User: The target is the Brassica protein BnaC05g51480D.

Target sequence: MTDPYYADIKQWKRDSDRRELVLYAHHCIPKTCACGAPIRVFIDEKGKSYFECTEFEDDGFHIRHGCFNAFEEELEELNEKVAEEAKSQKKMVDEMKKMREDFKLLKELCMEGG

Starting minibinder: SAYSLIQIIRGLIRTISILFRLIEVAKEFGISERIIQALQQELRRALKKLRIVLRQLKREEDDDDDDDDDQ

Computed backbone of the complex, before any changes:
Amino acid sequence: MTDPYYADIKQWKRDSDRRELVLYAHHCIPKTCACGAPIRVFIDEKGKSYFECTEFEDDGFHIRHGCFNAFEEELEELNEKVAEEAKSQKKMVDEMKKMREDFKLLKELCMEGG
Amino acid sequence: SAYSLIQIIRGLIRTISILFRLIEVAKEFGISERIIQALQQELRRALKKLRIVLRQLKREEDDDDDDDDDQ
């Protein structure tokens, strides 16, 4: 009979390992292929560069990505994050302006009361 | 070289990631708006550098490839 506590620990570890791989796939090229072998930078005779599994075979289980294309994908994600940051900054400034207006009105009410 | 450009790009991406973390922490701890704006400016500068180096990488890869592609 399988120990339910042991099964839960193994599932949690698999979920954690998958989350780590996804987290780093777009911001830093992973150091390790899903097969466990390392990823190296490889430059072919034509000068094209690749992030490639050292055990690469064309069987769909190994990483091989053009470096330029991988970096373009990361740049696009970073541009989206910058746009989100600019939007958040604008919201903060607008909220500060509203608070200044509210404080001004409060001061006017207190002076009238006096 | 292409290899050197790739290492520069990896470093820029790491710097950008750190700047995002610093901005997030600065906002959470209520650090001054002036410091947050300076970090955001550094973030924009790093992204501009990244675009420039990416163009250089493509240029170097295309120059080596274009000489022999039609053959």
């Amino acid at each position: 009979m399988t120990d339910p506590y042991y099964a839960d620990i193994k599932q949690w570890k698999r979920d954690s390992d998958r989350r780590e791989l996804v987290l780093y796939a777009h911001h830093c090229i992973p150091k390790t292929c899903a097969c466990g072998a390392p990823i190296r930078v490889f430059i072919d005779e034509k000068g094209k560069s690749y992030f490639e599994c050292t055990e690469f075979e064309d069987d769909g289980f190994h990483i091989r990505h053009g470096c330029f294309n991988a970096f373009e994908e990361e740049l696009e994600e970073l541009n989206e994050k910058v746009a989100e940051e600019a939007k958040s900054q604008k919201k903060m400034v607008d909220e500060m302006k509203k608070m200044r207006e509210d404080f001004k009105l409060l001061k006017e009410l207190c002076m009238e009361g006096g | 070289s292409a290899y050197s450009l790739i290492q520069i790009i990896r470093g820029l991406i790491r710097t950008i990631s750190i700047l995002f973390r610093l901005i997030e922490v600065a906002k959470e701890f209520g650090i001054s708006e002036r410091i947050i704006q300076a970090l955001q400016q550094e973030l924009r500068r790093a992204l501009k550098k990244l675009r420039i180096v990416l163009r250089q990488l493509k240029r170097e890869e295309d120059d080596d490839d274009d000489d022999d592609d039609d053959q």

Expert: Every structure and outcome here is a computed prediction, with no measurement behind it.

User: What does L43F do to the binder?

Expert: It is expected to hurt, so the starting design remains the baseline. L43, in the binder's second helix, rests against target V82, whereas the phenylalanine candidate cannot be placed reliably on the target. A rigid ring may be too bulky for this spot.

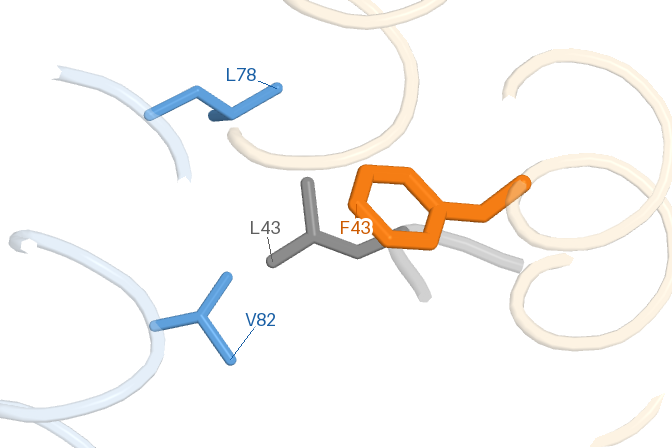
L43F near target L78 and V82, with the old side chain in gray, the new one in orange and target residues in blue. These views use one predicted model apiece and draw its polar contacts as dashes; some don't hold up in repeat predictions, and the text doesn't count them.

User: What about I6Q+K58R+E61R?

Expert: That candidate ranks lower and is dropped. In the baseline, binder I6 nestles against target V41, C67 and F71, K58 lies along target F68, and E61 touches target K48 and hydrogen-bonds to S49. The candidate has no dependable pose. Polar glutamine in a hydrophobic patch and arginine beside a lysine are both plausible liabilities, but their effects cannot be separated.

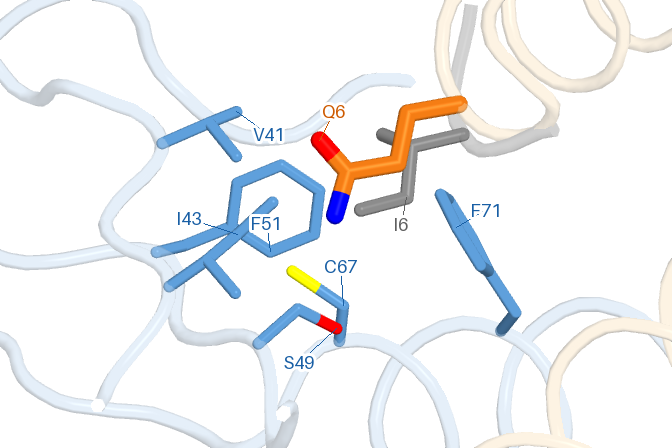
I6Q laid onto the earlier pose, near target V41, C67 and F71.

User: And I6Y+L47Y+L54I?

Expert: It scores below the baseline, which stays. Besides I6, this replaces binder L47, which meets target L78 and V82, and L54, which meets target F68, F71 and L75. The new binding geometry is uncertain. Reshaping these hydrophobic side chains together may spoil the fit, though no single mutation can be blamed.

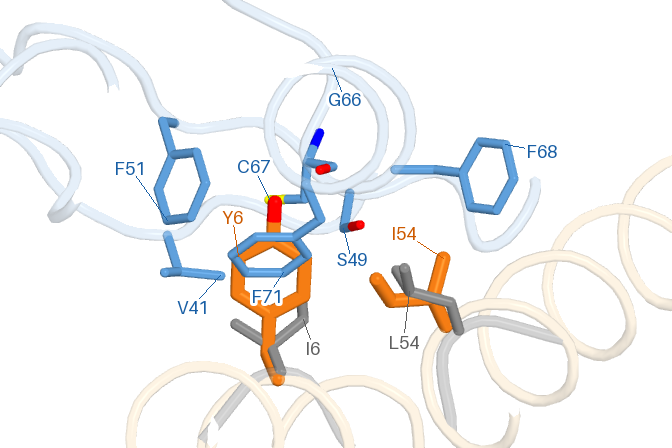
I6Y and L54I laid onto the earlier pose, near target V41, C67, F68 and F71.

User: How does S17K fare?

Expert: It ranks far higher and becomes the baseline. S17, in the binder's first helix, has no lasting contact, while lysine reaches target E74 and forms a salt bridge. Its length and positive charge probably explain the gain. Elsewhere, binder R10 picks up target F51, binder L43 and L47 lose target V82, and binder Q40 loses its hydrogen bond to target E85.

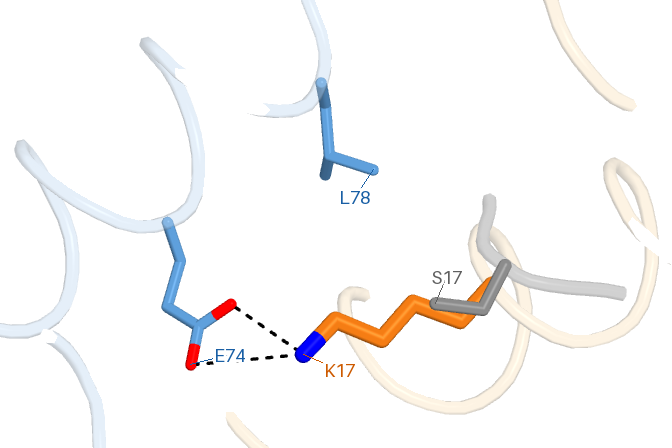
S17K beside target E74 and L78.

User: What happens with F20L on top of that?

Expert: It is expected to help and is carried forward. Binder F20 covers target L78, K81 and V82, and leucine keeps only K81 and V82. However, binder K17 now leans on L78, I23 meets target E85, and Q40 regains its hydrogen bond to E85. The smaller side chain may let its neighbors settle more closely against the target helix.

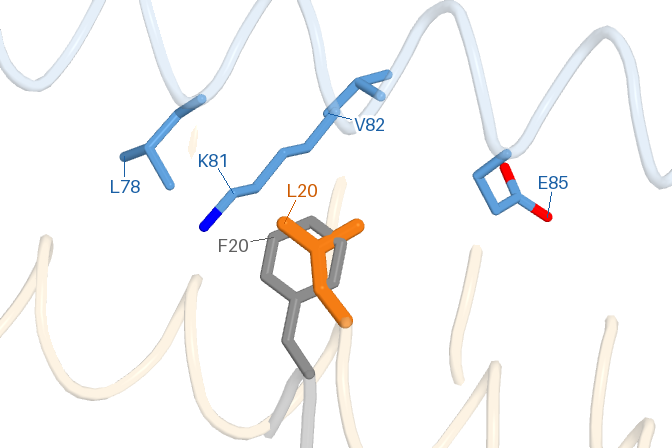
F20L among target L78, K81, V82 and E85.

User: What does K58F do?

Expert: It scores far below the baseline and is discarded. Binder K58 lies against target F68, but the new ring only grazes it, and the pose shifts. Binder I6 gains target F51 and E61 gains F68, while R10 loses target F71, K17 loses target L78, and R51 loses its hydrogen bond to target N79. The ring seems to favor a poorer overall arrangement instead of pairing with F68.

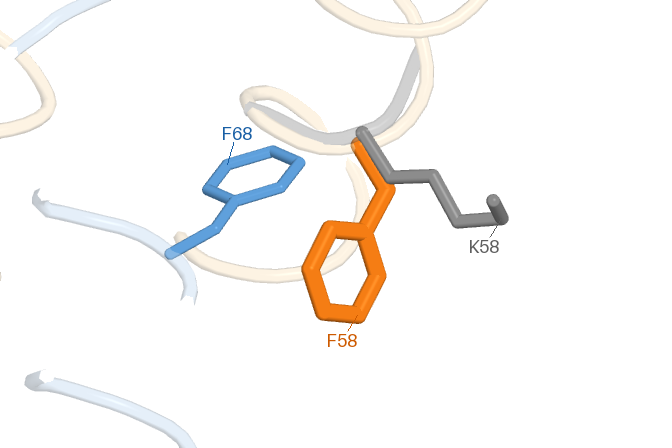
K58F near target F68, with the old binder laid onto the new pose.

User: How about I13Y+L50Q+R51Y?

Expert: This is expected to hurt badly, so the baseline holds. Binder I13 sits against target F71, E74 and L78, L50 is only loosely near target L75 and L78, and R51 hydrogen-bonds to target N79. No trustworthy pose emerges for the candidate. Crowding at 13 or added polarity at 50, beside the target's leucines, could contribute, but neither is isolated.

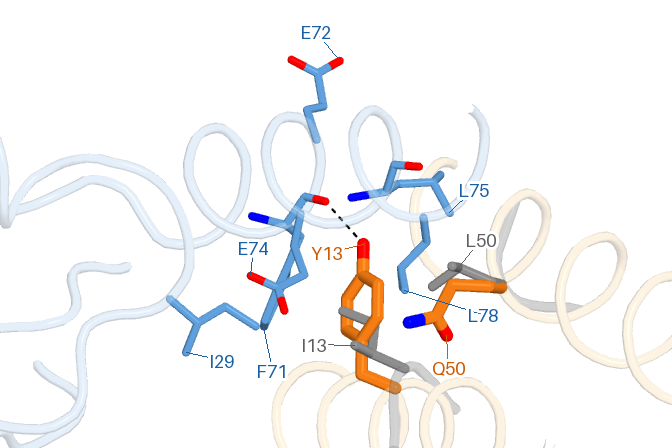
I13Y and L50Q near target F71, E74, L75 and L78.

User: And R10Y+I13E+D65L?

Expert: It ranks far lower, again without a reliable pose, and is set aside. Binder R10 normally lies across target F51 and F71, while D65 just brushes target K46. I13E would put a negative charge next to target E74 and a hydrophobic surface. That is a reasonable suspect, although the other mutations may matter too.

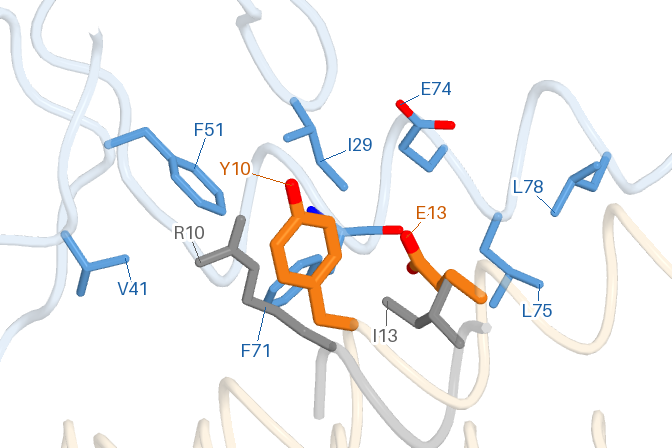
I13E and R10Y near target F51, F71, E74 and L78.

User: What about I9Y alone?

Expert: It scores far below the baseline and is not kept. Binder I9 rests on target F71, and with tyrosine the complex is no longer predicted with confidence. Since this is the only change, position 9 appears sensitive, perhaps because a large ring with a polar tip cannot fit where compact isoleucine does.

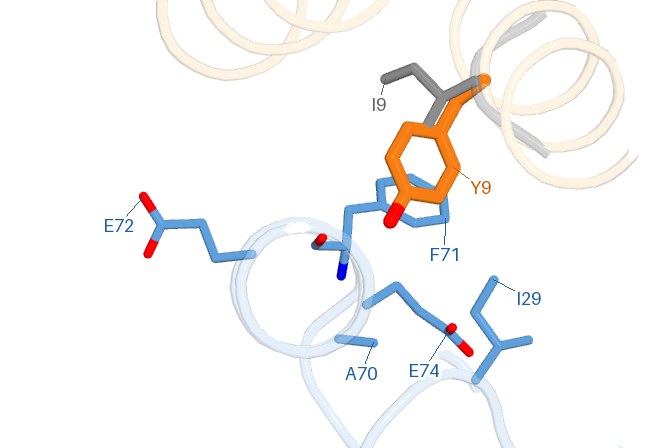
I9Y laid onto the earlier pose, near target I29, F71 and E74.

User: How does E33Q+Q37R+L57F compare?

Expert: It ranks higher, and all three mutations join the baseline. Binder E33 hardly reaches target Q89 and M92, whereas Q33 hydrogen-bonds to Q89 and touches target M96. Position 37 goes from no stable contact to glancing ones with target Q89 and V93. F57 keeps leucine's contacts with target F68 and F71 and adds C67, although binder I6 loses C67 and I13 loses F71. The new hydrogen bond and the aromatic packing could each help, so the credit belongs to the set.

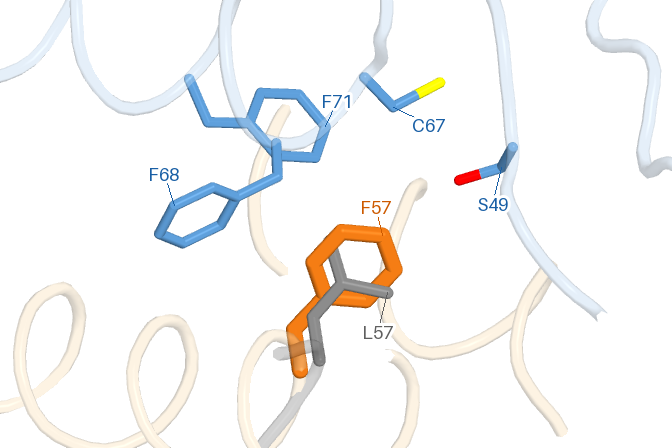
L57F beside target C67, F68 and F71.

User: What does R51K change?

Expert: It scores about level with the baseline, so R51 stays. The binder's arginine hydrogen-bonds to target N79, while lysine lies against target L75 instead. Either the packing compensates or that hydrogen bond contributes little.

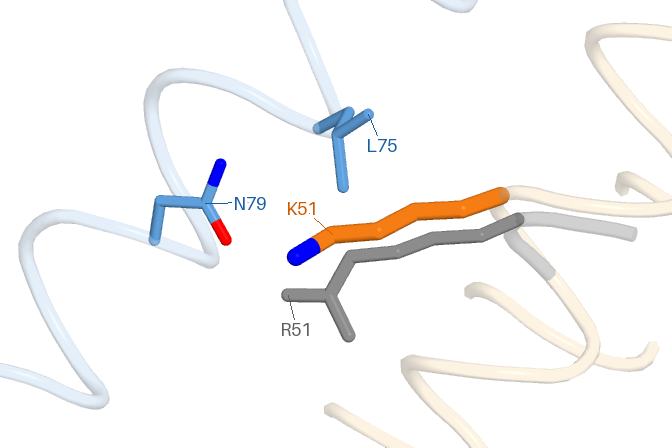
R51K near target L75 and N79.

User: And D69N?

Expert: It is expected to make little difference and is not adopted. Position 69 lies in the binder's acidic end, where neither aspartate nor asparagine holds a contact with the target. Removing this charge therefore seems unimportant to the interface.

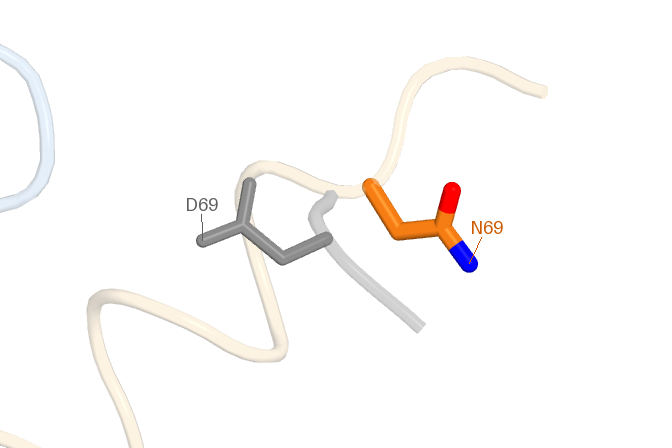
D69N with the old binder laid onto the new pose and no target residue close enough to draw.

User: What happens with K17S?

Expert: The reversal ranks lower, so K17 remains. The binder's lysine pairs with target E74 and lies along L78, while serine loses the salt bridge and scarcely reaches L78. Binder I13 recovers target F71, but evidently that does not compensate. Lysine thus outranks serine here in two different backgrounds.

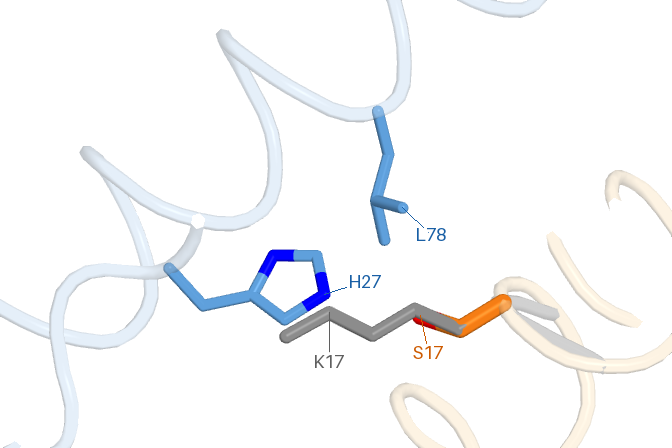
K17S near target H27 and L78, with the old binder laid onto the new pose.

User: What about I16L+L20K+I36L?

Expert: It is expected to hurt, and the baseline is unchanged. Binder I16 sits on target L78, which L16 only skims. K20 keeps leucine's contact with target K81 but loses V82, and position 36 stays marginal near target Q89. Binder I6 and I13 gain packing, but I23 loses target E85, and K27 loses hydrogen bonds to target S88 and the E85 backbone. Placing lysine against K81 may be unfavorable, though the combination leaves the cause open.

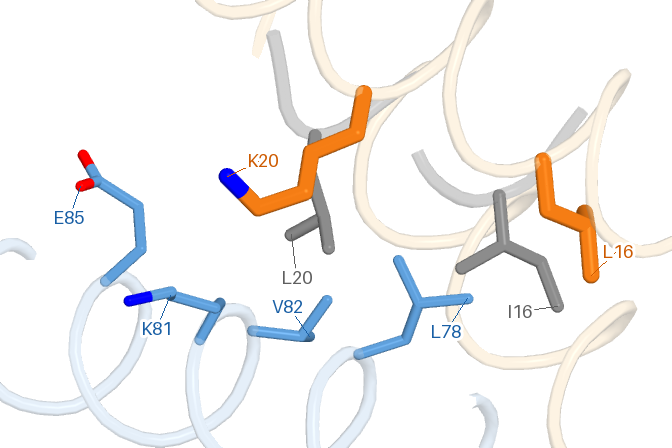
L20K and I16L near target L78, K81, V82 and E85.

User: How does Y3F do?

Expert: It ranks about the same, and Y3 is retained. Both rings rest on target V41 at the start of the binder's first helix, suggesting that the tyrosine hydroxyl adds little.

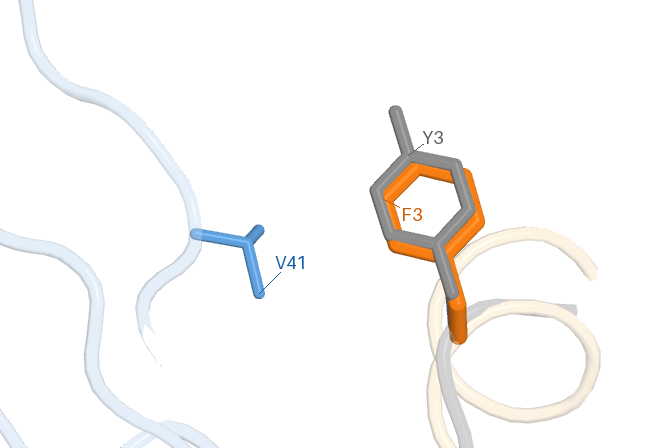
Y3F beside target V41.

User: And I16V+L54M+D69Y?

Expert: The candidate roughly ties with the baseline and does not replace it. Binder V16 preserves isoleucine's contact with target L78, and position 69 still has no steady partner. M54 keeps leucine's contacts with target F68 and F71 and extends to E72 and L75. That wider reach brings no net gain in this combination.

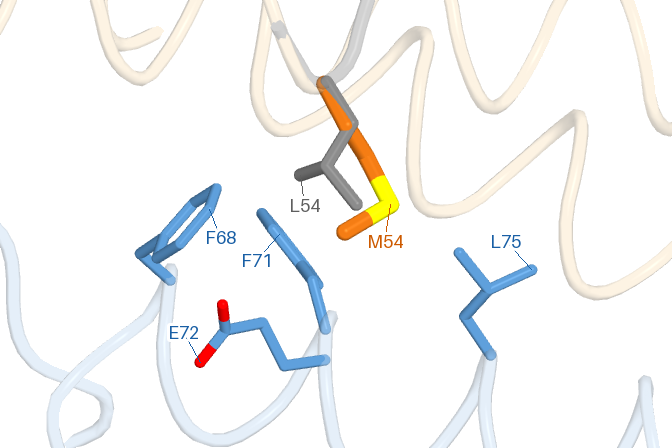
L54M among target F68, F71, E72 and L75.

User: What does K58G do?

Expert: It is expected to be roughly neutral, so K58 stays. Glycine gives up most of the contact with target F68, while binder I13 gains target F71 and R51 gains target L75. The lysine thus looks dispensable, which suggests that K58F suffers from the added ring more than from losing lysine.

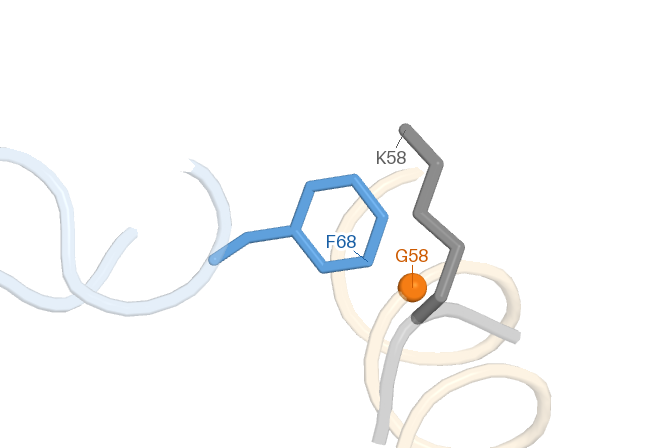
K58G near target F68.

User: How about A2Y+Q33L+L54W?

Expert: It scores below the baseline and is not carried forward. Binder A2 is only just within reach of target I43, whereas Y2 presses against I43 and S49 and hydrogen-bonds to S49. L33 trades glutamine's hydrogen bond to target Q89 and contact with M96 for contact with M92. W54 adds target E72 and L75 to F68 and F71. Binder Y3, I6 and I13 also gain packing, but L20 loses target V82, and K27 loses target M92 and its hydrogen bond to the E85 backbone. Bulk at one end of the interface may loosen the other, though Q33L could also be responsible.

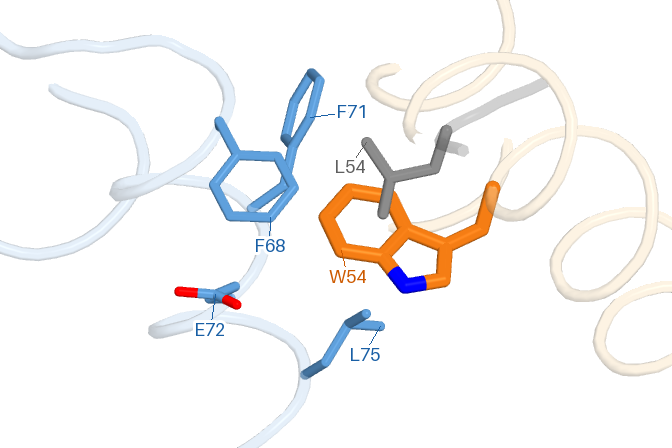
L54W among target F68, F71, E72 and L75.

User: Which design is best overall?

Expert: The one carrying S17K+F20L+E33Q+Q37R+L57F. It ranks far above the starting design, and its interface is predicted with confidence.

Final sequence: SAYSLIQIIRGLIRTIKILLRLIEVAKEFGISQRIIRALQQELRRALKKLRIVLRQFKREEDDDDDDDDDQ

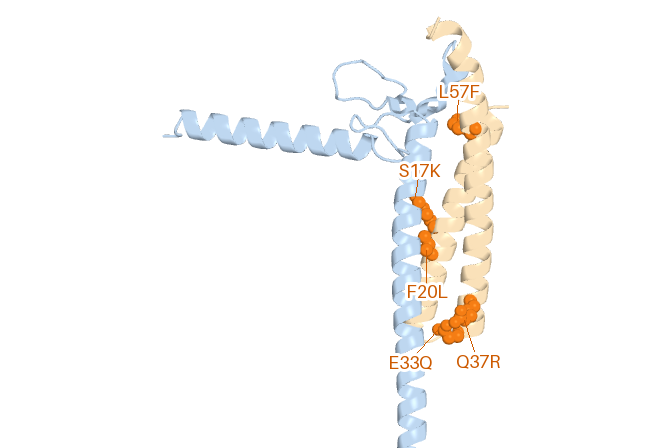
The final complex, with the target in pale blue, the binder in pale orange and side chains that differ from the start as orange spheres.

User: What does this target want from a binder?

Expert: The predictions favor two helices presenting a hydrophobic face to the target. Around target V41, C67, F68 and F71, the preferred design uses aliphatic I6, I9 and L54, the long side chain of R10, and rings at 3 and 57, with F57 supported only as part of a combination. Farther along, binder I13, I16, L20 and L47 cover the stretch from target E74 to V82.

The clearest individual preferences are lysine at binder position 17, pairing with target E74, and leucine over phenylalanine at 20. Polar contacts complete the modelled interface: binder K27, Q33 and Q40 engage target E85, S88 and Q89, and binder E61 hydrogen-bonds to target S49. Binder Y3F, R51K, K58G and D69N appear tolerated without helping.

The predictions argue against tyrosine at binder position 9, phenylalanine at 43 or 58, and serine at 17. Less certainly, since the evidence comes from combinations, they disfavor polar or bulky replacements at 6 and 13 and lysine at 20. Extra contacts alone do not ensure stronger predicted binding, especially when others are lost elsewhere along the helices.